Reshaping a minibinder against ribosomal protein bL25

The surface covered by this binder is built mostly from beta strands, with exposed aliphatic and aromatic side chains lying among acidic ones and basic loops at the rim. It belongs to the large ribosomal subunit protein bL25 of Rhodospirillum rubrum.

The target sequence is: MSDIGTLSAKGRDRAGKGAARATRREGQVPAVIYGGRQDPVLLSLAPRLIHTEMRKAGFSSRLFDLTVEGGETHRVMVQDVQFHPVTDMPIHVDFLRIGKDTEVTVAIPVHFINETASPGLKRGGVLNVVRHEIEVHGRPDALPDFFEVDLTGAEVGDSIHVGVVKIPEGVRPVIAERDFTICTIAAPSGLKSEEAAAGEAAAAAATPAA

The starting binder, 91 residues long, is: MSREERIRRLVRDDERLRAYLMAMLEERGFDVGDYSEEEQRKIYFAILRRVFVRSGRNELTIKEIRRFLFENPEIFEEVIEEVRRERRRRQ

Predicted starting complex, target first:
């Protein structure tokens, strides 16, 4: 269970094109608070505050009390953090106001458990992670810190789909129409290379079309 | 369902998406509050149509929409200019 975090930020004035860039040049991260049927609040934050919170478990589902210097405190969740593609610095943060009846959309990380009970992994198979997180809808109090994917009995060549993931009551995937893949168990690199080469040779010899 | 209808449903039904779009417009100095709710919805529709058309997608999650707009911020400026031009013509 995540405690409610605290953040502090400075308000920033509505400004034209380039104001967010100016905030970044000062070493700050531009951010906004929106939702809750209230006007947006424009902010700047120290990047260290975001990095510190991101290292903690349950960041995606954690509630924050965000205090604006000289202003009010807002109950929020982080909806998104945009990063610079080269420096990996946060360049924008979205906060959503959270009320008692607010349903949110968040990406919840996936944790794989019982690796030692997977015959495929014991055999030297490689866990190929297709999705590291699952985007879901739910109330903040129903959201888990992570989803567990049980690898018990998983063999080389198996795929584990979202349909077998244990999802708490009150939480539902954003993509509900498809039973999408979470991970696969692939053959080991050395074994895979040898099997692939043998299979290619056998397929080439067996191919009638030529 | 047509792309146009899907976008209309997003604008009508997703209060958080509307709040996000309002925040992004206000961050750029565009005062959304100067417009009626009907006009605001038209503004949001114009933004989202550009996202779907330029992405080549008929379905996008809200996170994907936010990412595309962040990567293509000129969309906001284009719609802002279009809206301001239309207001000048009516005066």
């Amino acid at each position: 269970m995540s405690d409610i975090g605290t953040l502090s930020a400075k308000g920033r004035d509505r400004a034209g094109k380039g104001a967010a860039r100016a905030t970044r040049r000062e070493g700050q991260v531009p951010a906004v608070i929106y939702g809750g049927r209230q006007d947006p609040v424009l902010l700047s934050l120290a990047p260290r505050l975001i990095h510190t919170e991101m290292r903690k478990a349950g960041f995606s589902s954690r509630l924050f009390d965000l205090t604006v210097e000289g202003g009010e405190t807002h109950r929020v969740m982080v909806q998104d953090v945009q990063f610079h593609p080269v420096t990996d610095m946060p360049i924008h943060v979205d906060f959503l106001r959270i009320g008692k009846d607010t349903e949110v959309t968040v990406a919840i990380p996936v944790h794989f458990i019982n690796e030692t009970a997977s015959p495929g992994l014991k055999r030297g198979g490689v866990l190929n992670v297709v999705r590291h997180e699952i985007e879901v809808h739910g109330r903040p109090d129903a959201l888990p810190d992570f989803f567990e994917v049980d690898l018990t009995g998983a063999e080389v060549g198996d795929s584990i789909h979202v349909g077998v993931v244990k999802i708490p009551e009150g939480v539902r995937p954003v993509i509900a129409e498809r039973d999408f893949t979470i991970c696969t168990i692939a053959a080991p690199s050395g074994l895979k290379s040898e099997e692939a080469a043998a299979g290619e040779a056998a397929a080439a010899a067996a191919t009638p079309a030529a | 369902m047509s792309r146009e209808e899907r976008i209309r449903r997003l604008v009508r039904d997703d209060e958080r998406l509307r709040a996000y779009l309002m925040a992004m417009l206000e961050e750029r100095g565009f005062d959304v509050g100067d417009y009626s709710e009907e006009e605001q919805r038209k503004i949001y529709f114009a933004i989202l149509r550009r996202v779907f058309v330029r992405s080549g997608r008929n379905e996008l999650t809200i996170k994907e929409i936010r990412r595309f707009l962040f990567e293509n911020p000129e969309i906001f400026e284009e719609v802002i200019e279009e809206v301001r031009r239309e207001r000048r013509r009516r005066q």

All structures and binding changes described here come from a model's predictions, and none is measured.

At the outset, the binder's second helix lays Ala19, Tyr20, Met22, Ala23 and Met24 across a patch formed by target Val32, Tyr34 and Pro40. Its fourth helix presents Lys63 and Arg66 to acidic target residues and rests Phe70 against target Gln82, Ile91 and His92. Each round edits the best design so far, called the reference, and is judged against it.

Round 1 tries Arg16Phe in the second helix. With this edit in place, the binder appears to match the reference in predicted binding. The arginine lies against target Leu96 and hydrogen-bonds to the backbone of target Glu103, while phenylalanine keeps only the leucine contact. That hydrogen bond therefore seems dispensable, but the ring offers no clear advantage, and the edit is not kept.

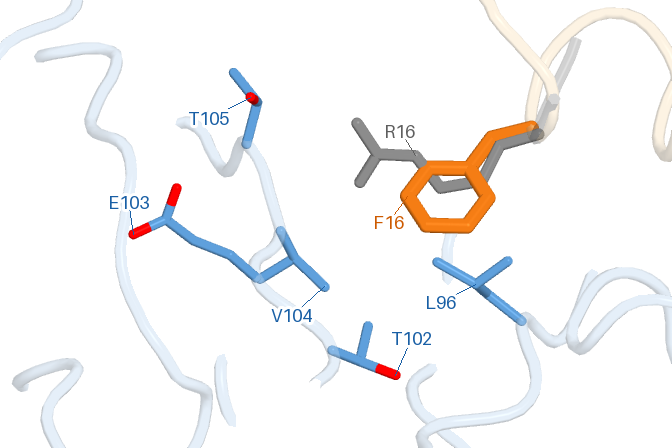
Arg16Phe is shown near target Leu96, Glu103 and Thr105, with the old side chain gray, the new one orange and target residues blue. Dashes in these pictures mark polar contacts in a single prediction; only those that persist from model to model count as bonds in the text.

Round 2 tries Arg28Leu, which our model estimates to diminish binding. At the end of the second helix, the arginine only grazes the target loop from Ala15 to Lys17. Such light contact does not explain the loss, and the variant cannot be placed reliably on the target. Arg28 stays.

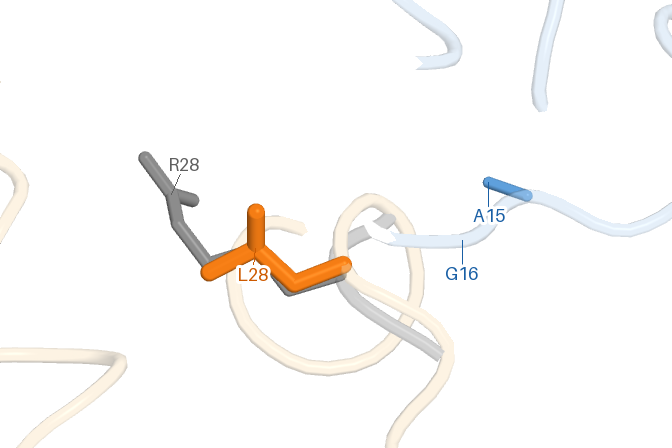
Arg28Leu is shown beside target Ala15 and Gly16.

Round 3 combines Arg16Asp, Ala19Glu and Glu27Ala. Carrying these edits, the binder is predicted to interact far more weakly than the reference, and its position becomes uncertain. Binder Glu27 had formed a salt bridge with target Arg12 and a hydrogen bond with target His92, neither available to an alanine side chain. Ala19Glu also puts a charge where a methyl group met target Tyr34. Any of the edits could contribute, and all are dropped.

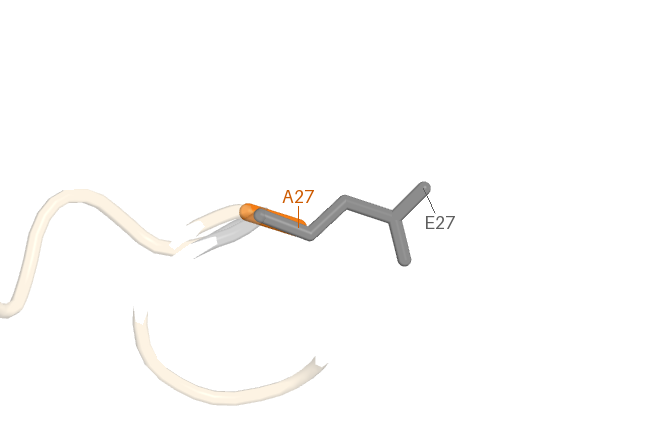
Glu27Ala is shown with the old binder laid onto the new pose and no target residue close enough to draw.

Round 4 tries Arg66Tyr in the fourth helix. By the model's reckoning, this variant is a far weaker binder than the reference. The arginine pairs with target Asp80 and Asp94 and hydrogen-bonds to the backbone of target Gln79. A neutral ring cannot balance those carboxylates, which probably explains why no dependable complex emerges. Arg66 is retained.

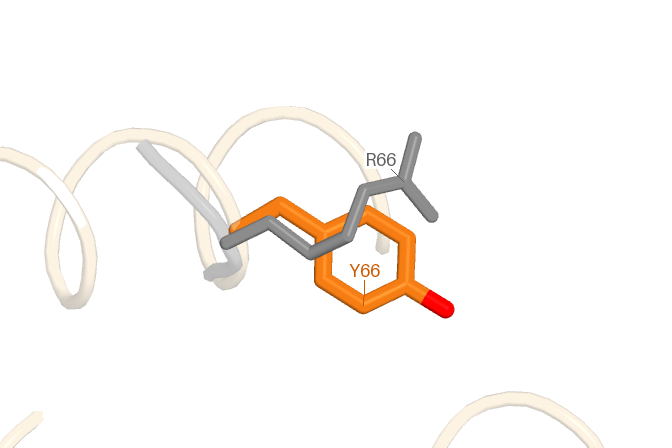
Arg66Tyr is shown with the old binder superimposed on the new pose and no target residue within drawing range.

Round 5 pairs Tyr20Met with Arg67Ser, and the prediction is looser binding. In the reference, Tyr20 rests on target Tyr34 and Asp94, while Arg67 only brushes target Gln82. Lost aromatic packing is one possible cause, but the variant has no trustworthy pose and the two effects cannot be separated here. Neither edit is kept.

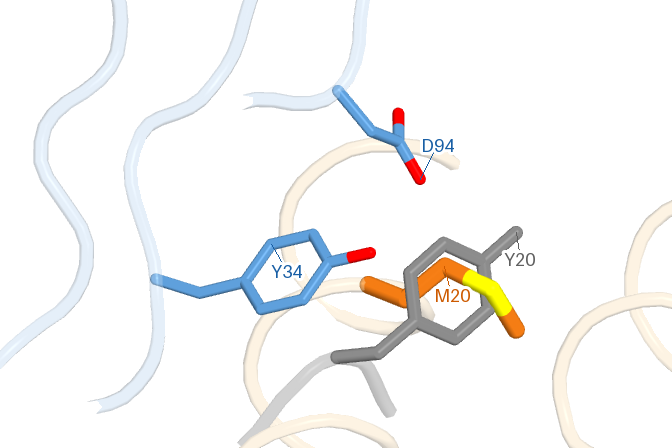
Tyr20Met is shown with target Tyr34 and Asp94.

Round 6 tries Gly29Gln. With it in place, the modelled binder falls far short of the reference and finds no convincing placement. The glycine sits in the loop after the second helix, skimming target Arg14, Ala15 and Gly16. Glycine permits tight approaches and unusual backbone angles, and either may be needed here. It remains.

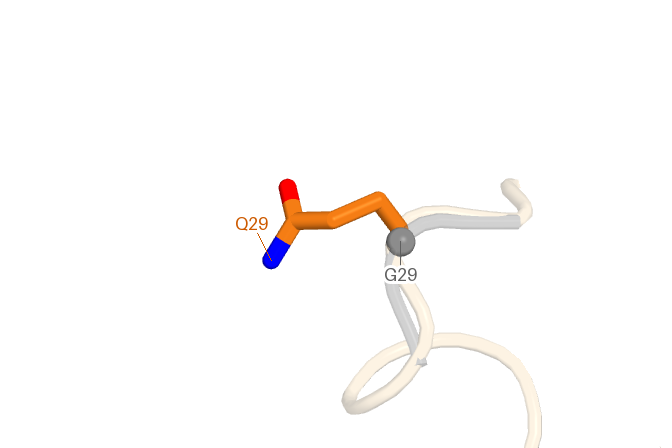
Gly29Gln is shown with the old binder laid onto the new pose and no target residue near enough to include.

Round 7 tries Ile62Leu in the fourth helix, and our model estimates a slight boost in binding. Neither side chain touches the target consistently, and binder Tyr20 loses its contact with target Asp94, so the contacts do not explain the gain. This variant becomes the reference.

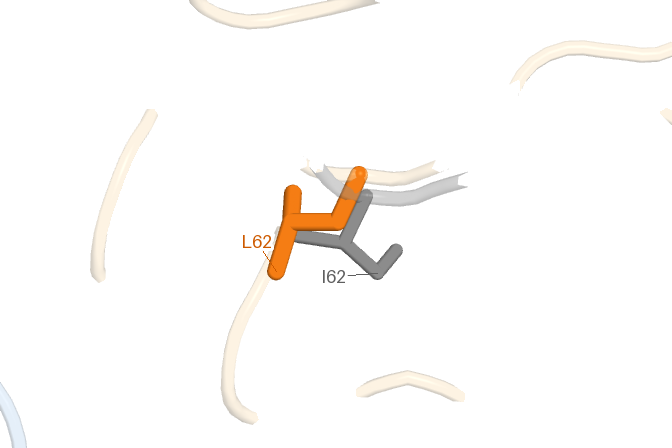
Ile62Leu is shown with no target residue close enough to draw.

Round 8 combines Ala19Met, Met22Tyr and Ala23Leu. Carrying them, the binder forms a far weaker predicted interaction than the reference, with no reliable pose. The original residues fit against target Tyr34 and Pro40, and every replacement is larger. Added bulk plausibly holds the helix off this patch, although no single edit can be blamed. All are discarded.

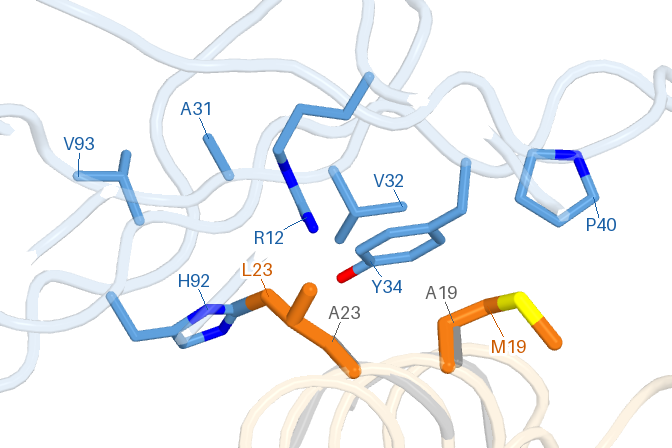
Ala23Leu and Ala19Met are shown near target Val32, Tyr34 and Pro40, with the old binder laid onto the new pose.

Round 9 pairs Met24Arg with Glu26Tyr. By the model's reckoning, the variant is a stronger binder than the reference. Where the methionine made only glancing contact, Arg24 hydrogen-bonds to target His92 and forms a salt bridge with target Asp94. Tyr26 gives up the glutamate's salt bridge to target Arg14, but still lies against target Arg14 and Pro40 and now reaches Leu42 as well. Charge pairing, broader packing or both may help, and both edits go forward.

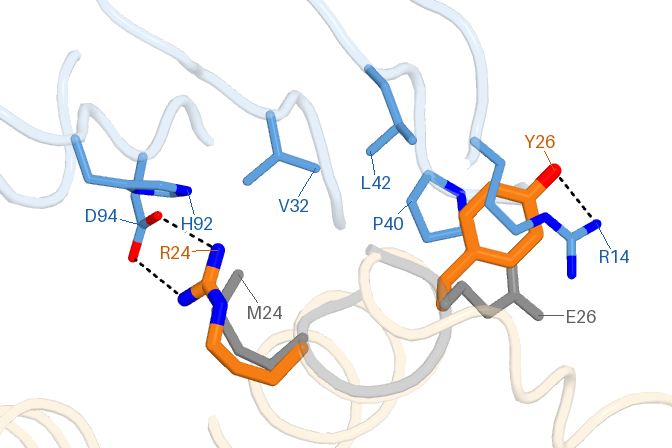
Glu26Tyr and Met24Arg are shown with target Arg14, Pro40, Leu42, His92 and Asp94.

Round 10 introduces Tyr20Thr, Arg24Gln and Ala46Ser, for which the prediction is much looser binding and an uncertain pose. Threonine has less surface to offer target Tyr34, and glutamine cannot form a salt bridge with target Asp94. Binder Ala46, in the third helix, has no regular target contact, though serine could make that helix less stable. The causes remain entangled, and the reference stands.

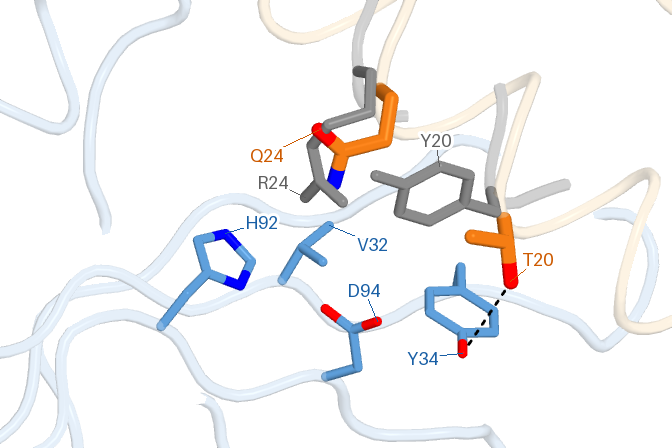
Arg24Gln and Tyr20Thr are shown with target Val32, Tyr34, His92 and Asp94.

Round 11 tries Met22Glu. With this edit in place, the binder is expected to match the reference. Glutamate preserves the packing against target Pro40 but brings its charge near target Asp39. Any repulsion seems mild, or is offset by new backbone contacts elsewhere, including one from binder Arg16 to target Thr105. The reference is unchanged.

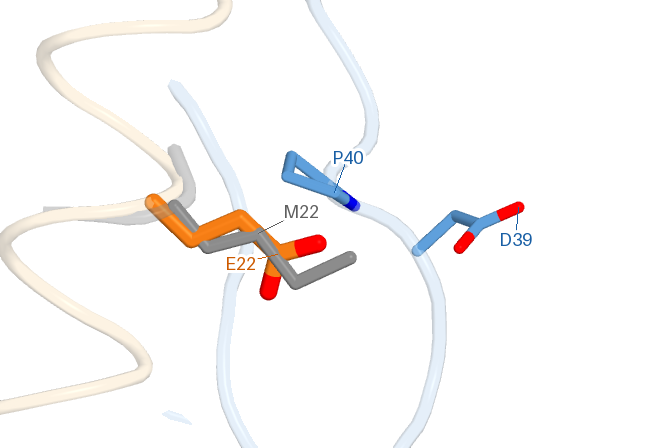
Met22Glu is shown beside target Asp39 and Pro40.

Round 12 tries Arg16Gln, which our model estimates to boost binding. In the reference, the arginine hydrogen-bonds to target Thr105. Glutamine bonds to that residue's backbone and nestles against both it and target Leu96. Elsewhere, binder Glu59, Thr61 and Leu62 gain contacts with target Arg178, Glu135 and Thr105, respectively. Because phenylalanine brought no gain, a compact polar side chain that both packs and bonds may be what lets this region settle. Gln16 joins the reference.

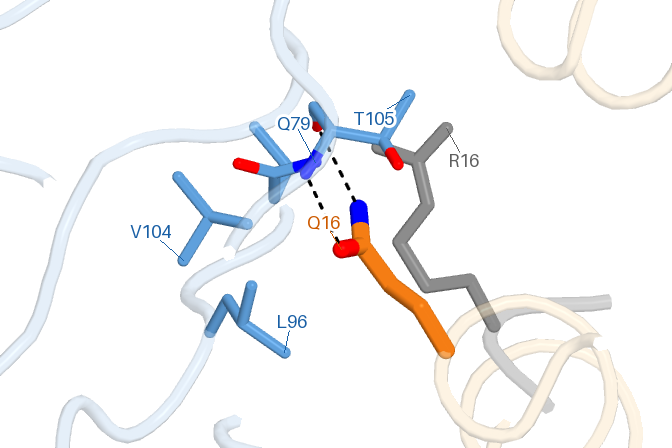
Arg16Gln is shown with target Gln79, Leu96, Val104 and Thr105.

Round 13 tries Lys63Arg. Carrying it, the binder forms a slightly weaker computed interaction than the reference. Arginine keeps the salt bridge to target Glu133 and adds one to target Asp80, but the backbone hydrogen bond with target Glu135 disappears. Binder Arg24, Tyr26 and Glu27 also lose contacts, suggesting that a local gain can cost fit elsewhere. Lys63 stays.

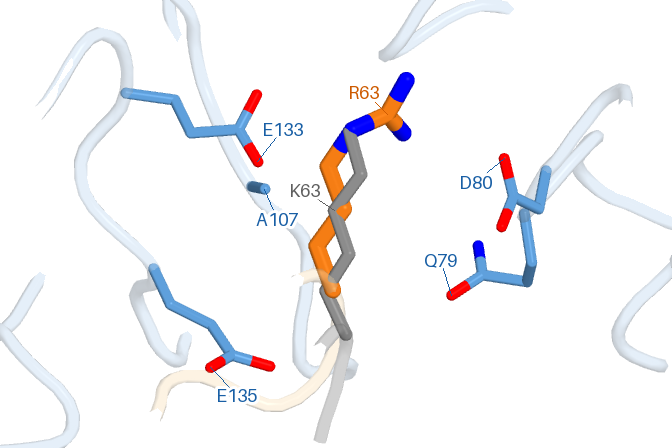
Lys63Arg is shown with target Asp80, Ala107, Glu133 and Glu135.

Round 14 pairs Tyr26Trp with Glu64Asp. By the model's reckoning, the variant is about as good a binder as the reference. Tryptophan covers target Arg14, Pro40 and Leu42 as tyrosine does and extends to target Asp39, while the shorter Asp64 loses a faint contact with target Arg131. Other contacts come and go without net benefit, and neither edit is kept.

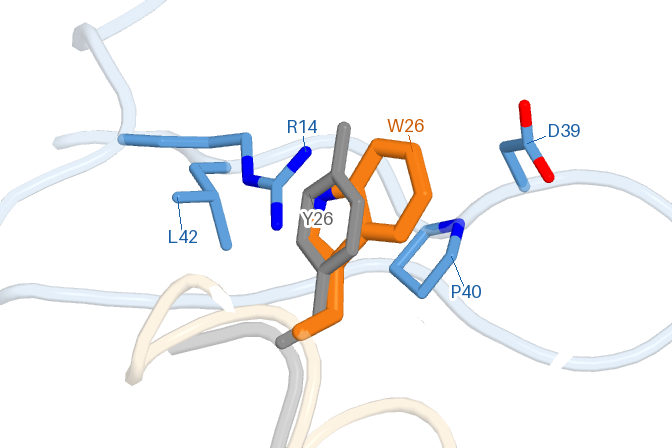
Tyr26Trp is shown with target Arg14, Asp39, Pro40 and Leu42.

Round 15 tries Tyr20Met alone, and the prediction is binding much like that of the reference. Methionine takes over the contact with target Tyr34, so an aromatic ring seems unnecessary here. The loss in round 5 may therefore reflect Arg67Ser, or a less tolerant early design. Tyr20 is retained.

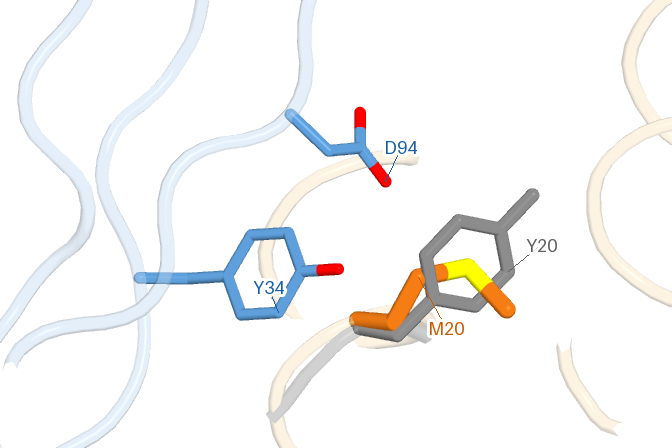
Tyr20Met is shown beside target Tyr34 and Asp94.

Round 16 combines Met22Glu, Arg28Met and Val53Glu. With these in place, the binder is predicted to outbind the reference slightly. Glu22 lies against target Pro40 near the like-charged Asp39, Met28 grazes target Gly16 and Lys17, and position 53 in the third helix still has no steady contact. Binder Ala19, Tyr20 and Glu27 gain contacts, whereas Arg24 loses its bonds to target His92 and Asp94. These trades single out no cause, and all three edits are kept.

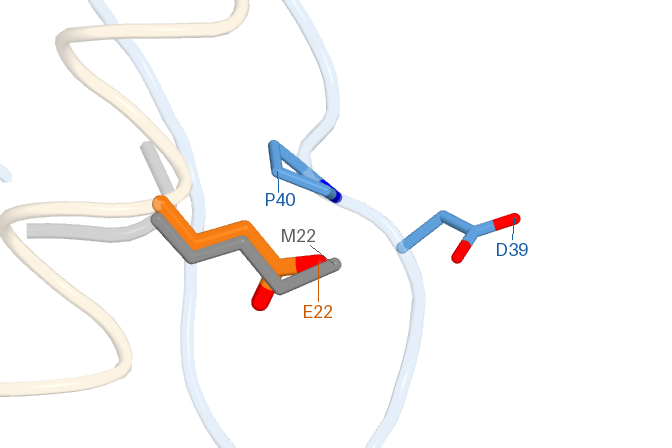
Met22Glu is shown with target Asp39 and Pro40.

The best design thus carries Arg16Gln, Met22Glu, Met24Arg, Glu26Tyr, Arg28Met, Val53Glu and Ile62Leu. It is predicted to bind far better than the starting design, with a confidently modelled interface. Its sequence is: MSREERIRRLVRDDEQLRAYLEARLYEMGFDVGDYSEEEQRKIYFAILRRVFERSGRNELTLKEIRRFLFENPEIFEEVIEEVRRERRRRQ

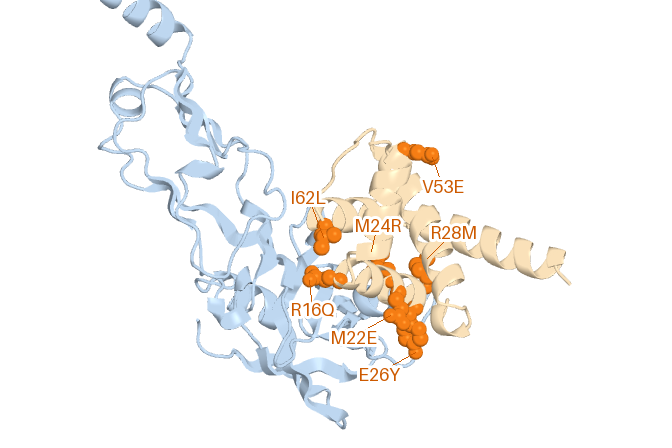
The whole final complex is shown with the target pale blue, the binder pale orange and the side chains that differ from the start as orange spheres.

Against this target, the predictions favor a second helix that lies close to target Val32, Tyr34 and Pro40, with small residues at binder positions 19 and 23 and tyrosine or methionine at 20. They favor Gln16 beside target Leu96 and Thr105, and Glu27 facing target Arg12 and His92. Binder Arg24 and Tyr26 are favored as a pair, although the arginine's bonds do not persist in the final model.

On the fourth helix, the favored design holds Arg66 against target Asp80 and Asp94 and Lys63 against target Glu133, with nonpolar packing from Leu62 and the untested Phe70. The predictions discourage tyrosine at binder position 66, glutamine in place of Gly29, leucine at 28, and enlarging positions 19, 22 and 23 together. Overall, they reward close fit and well-placed charge more than added bulk.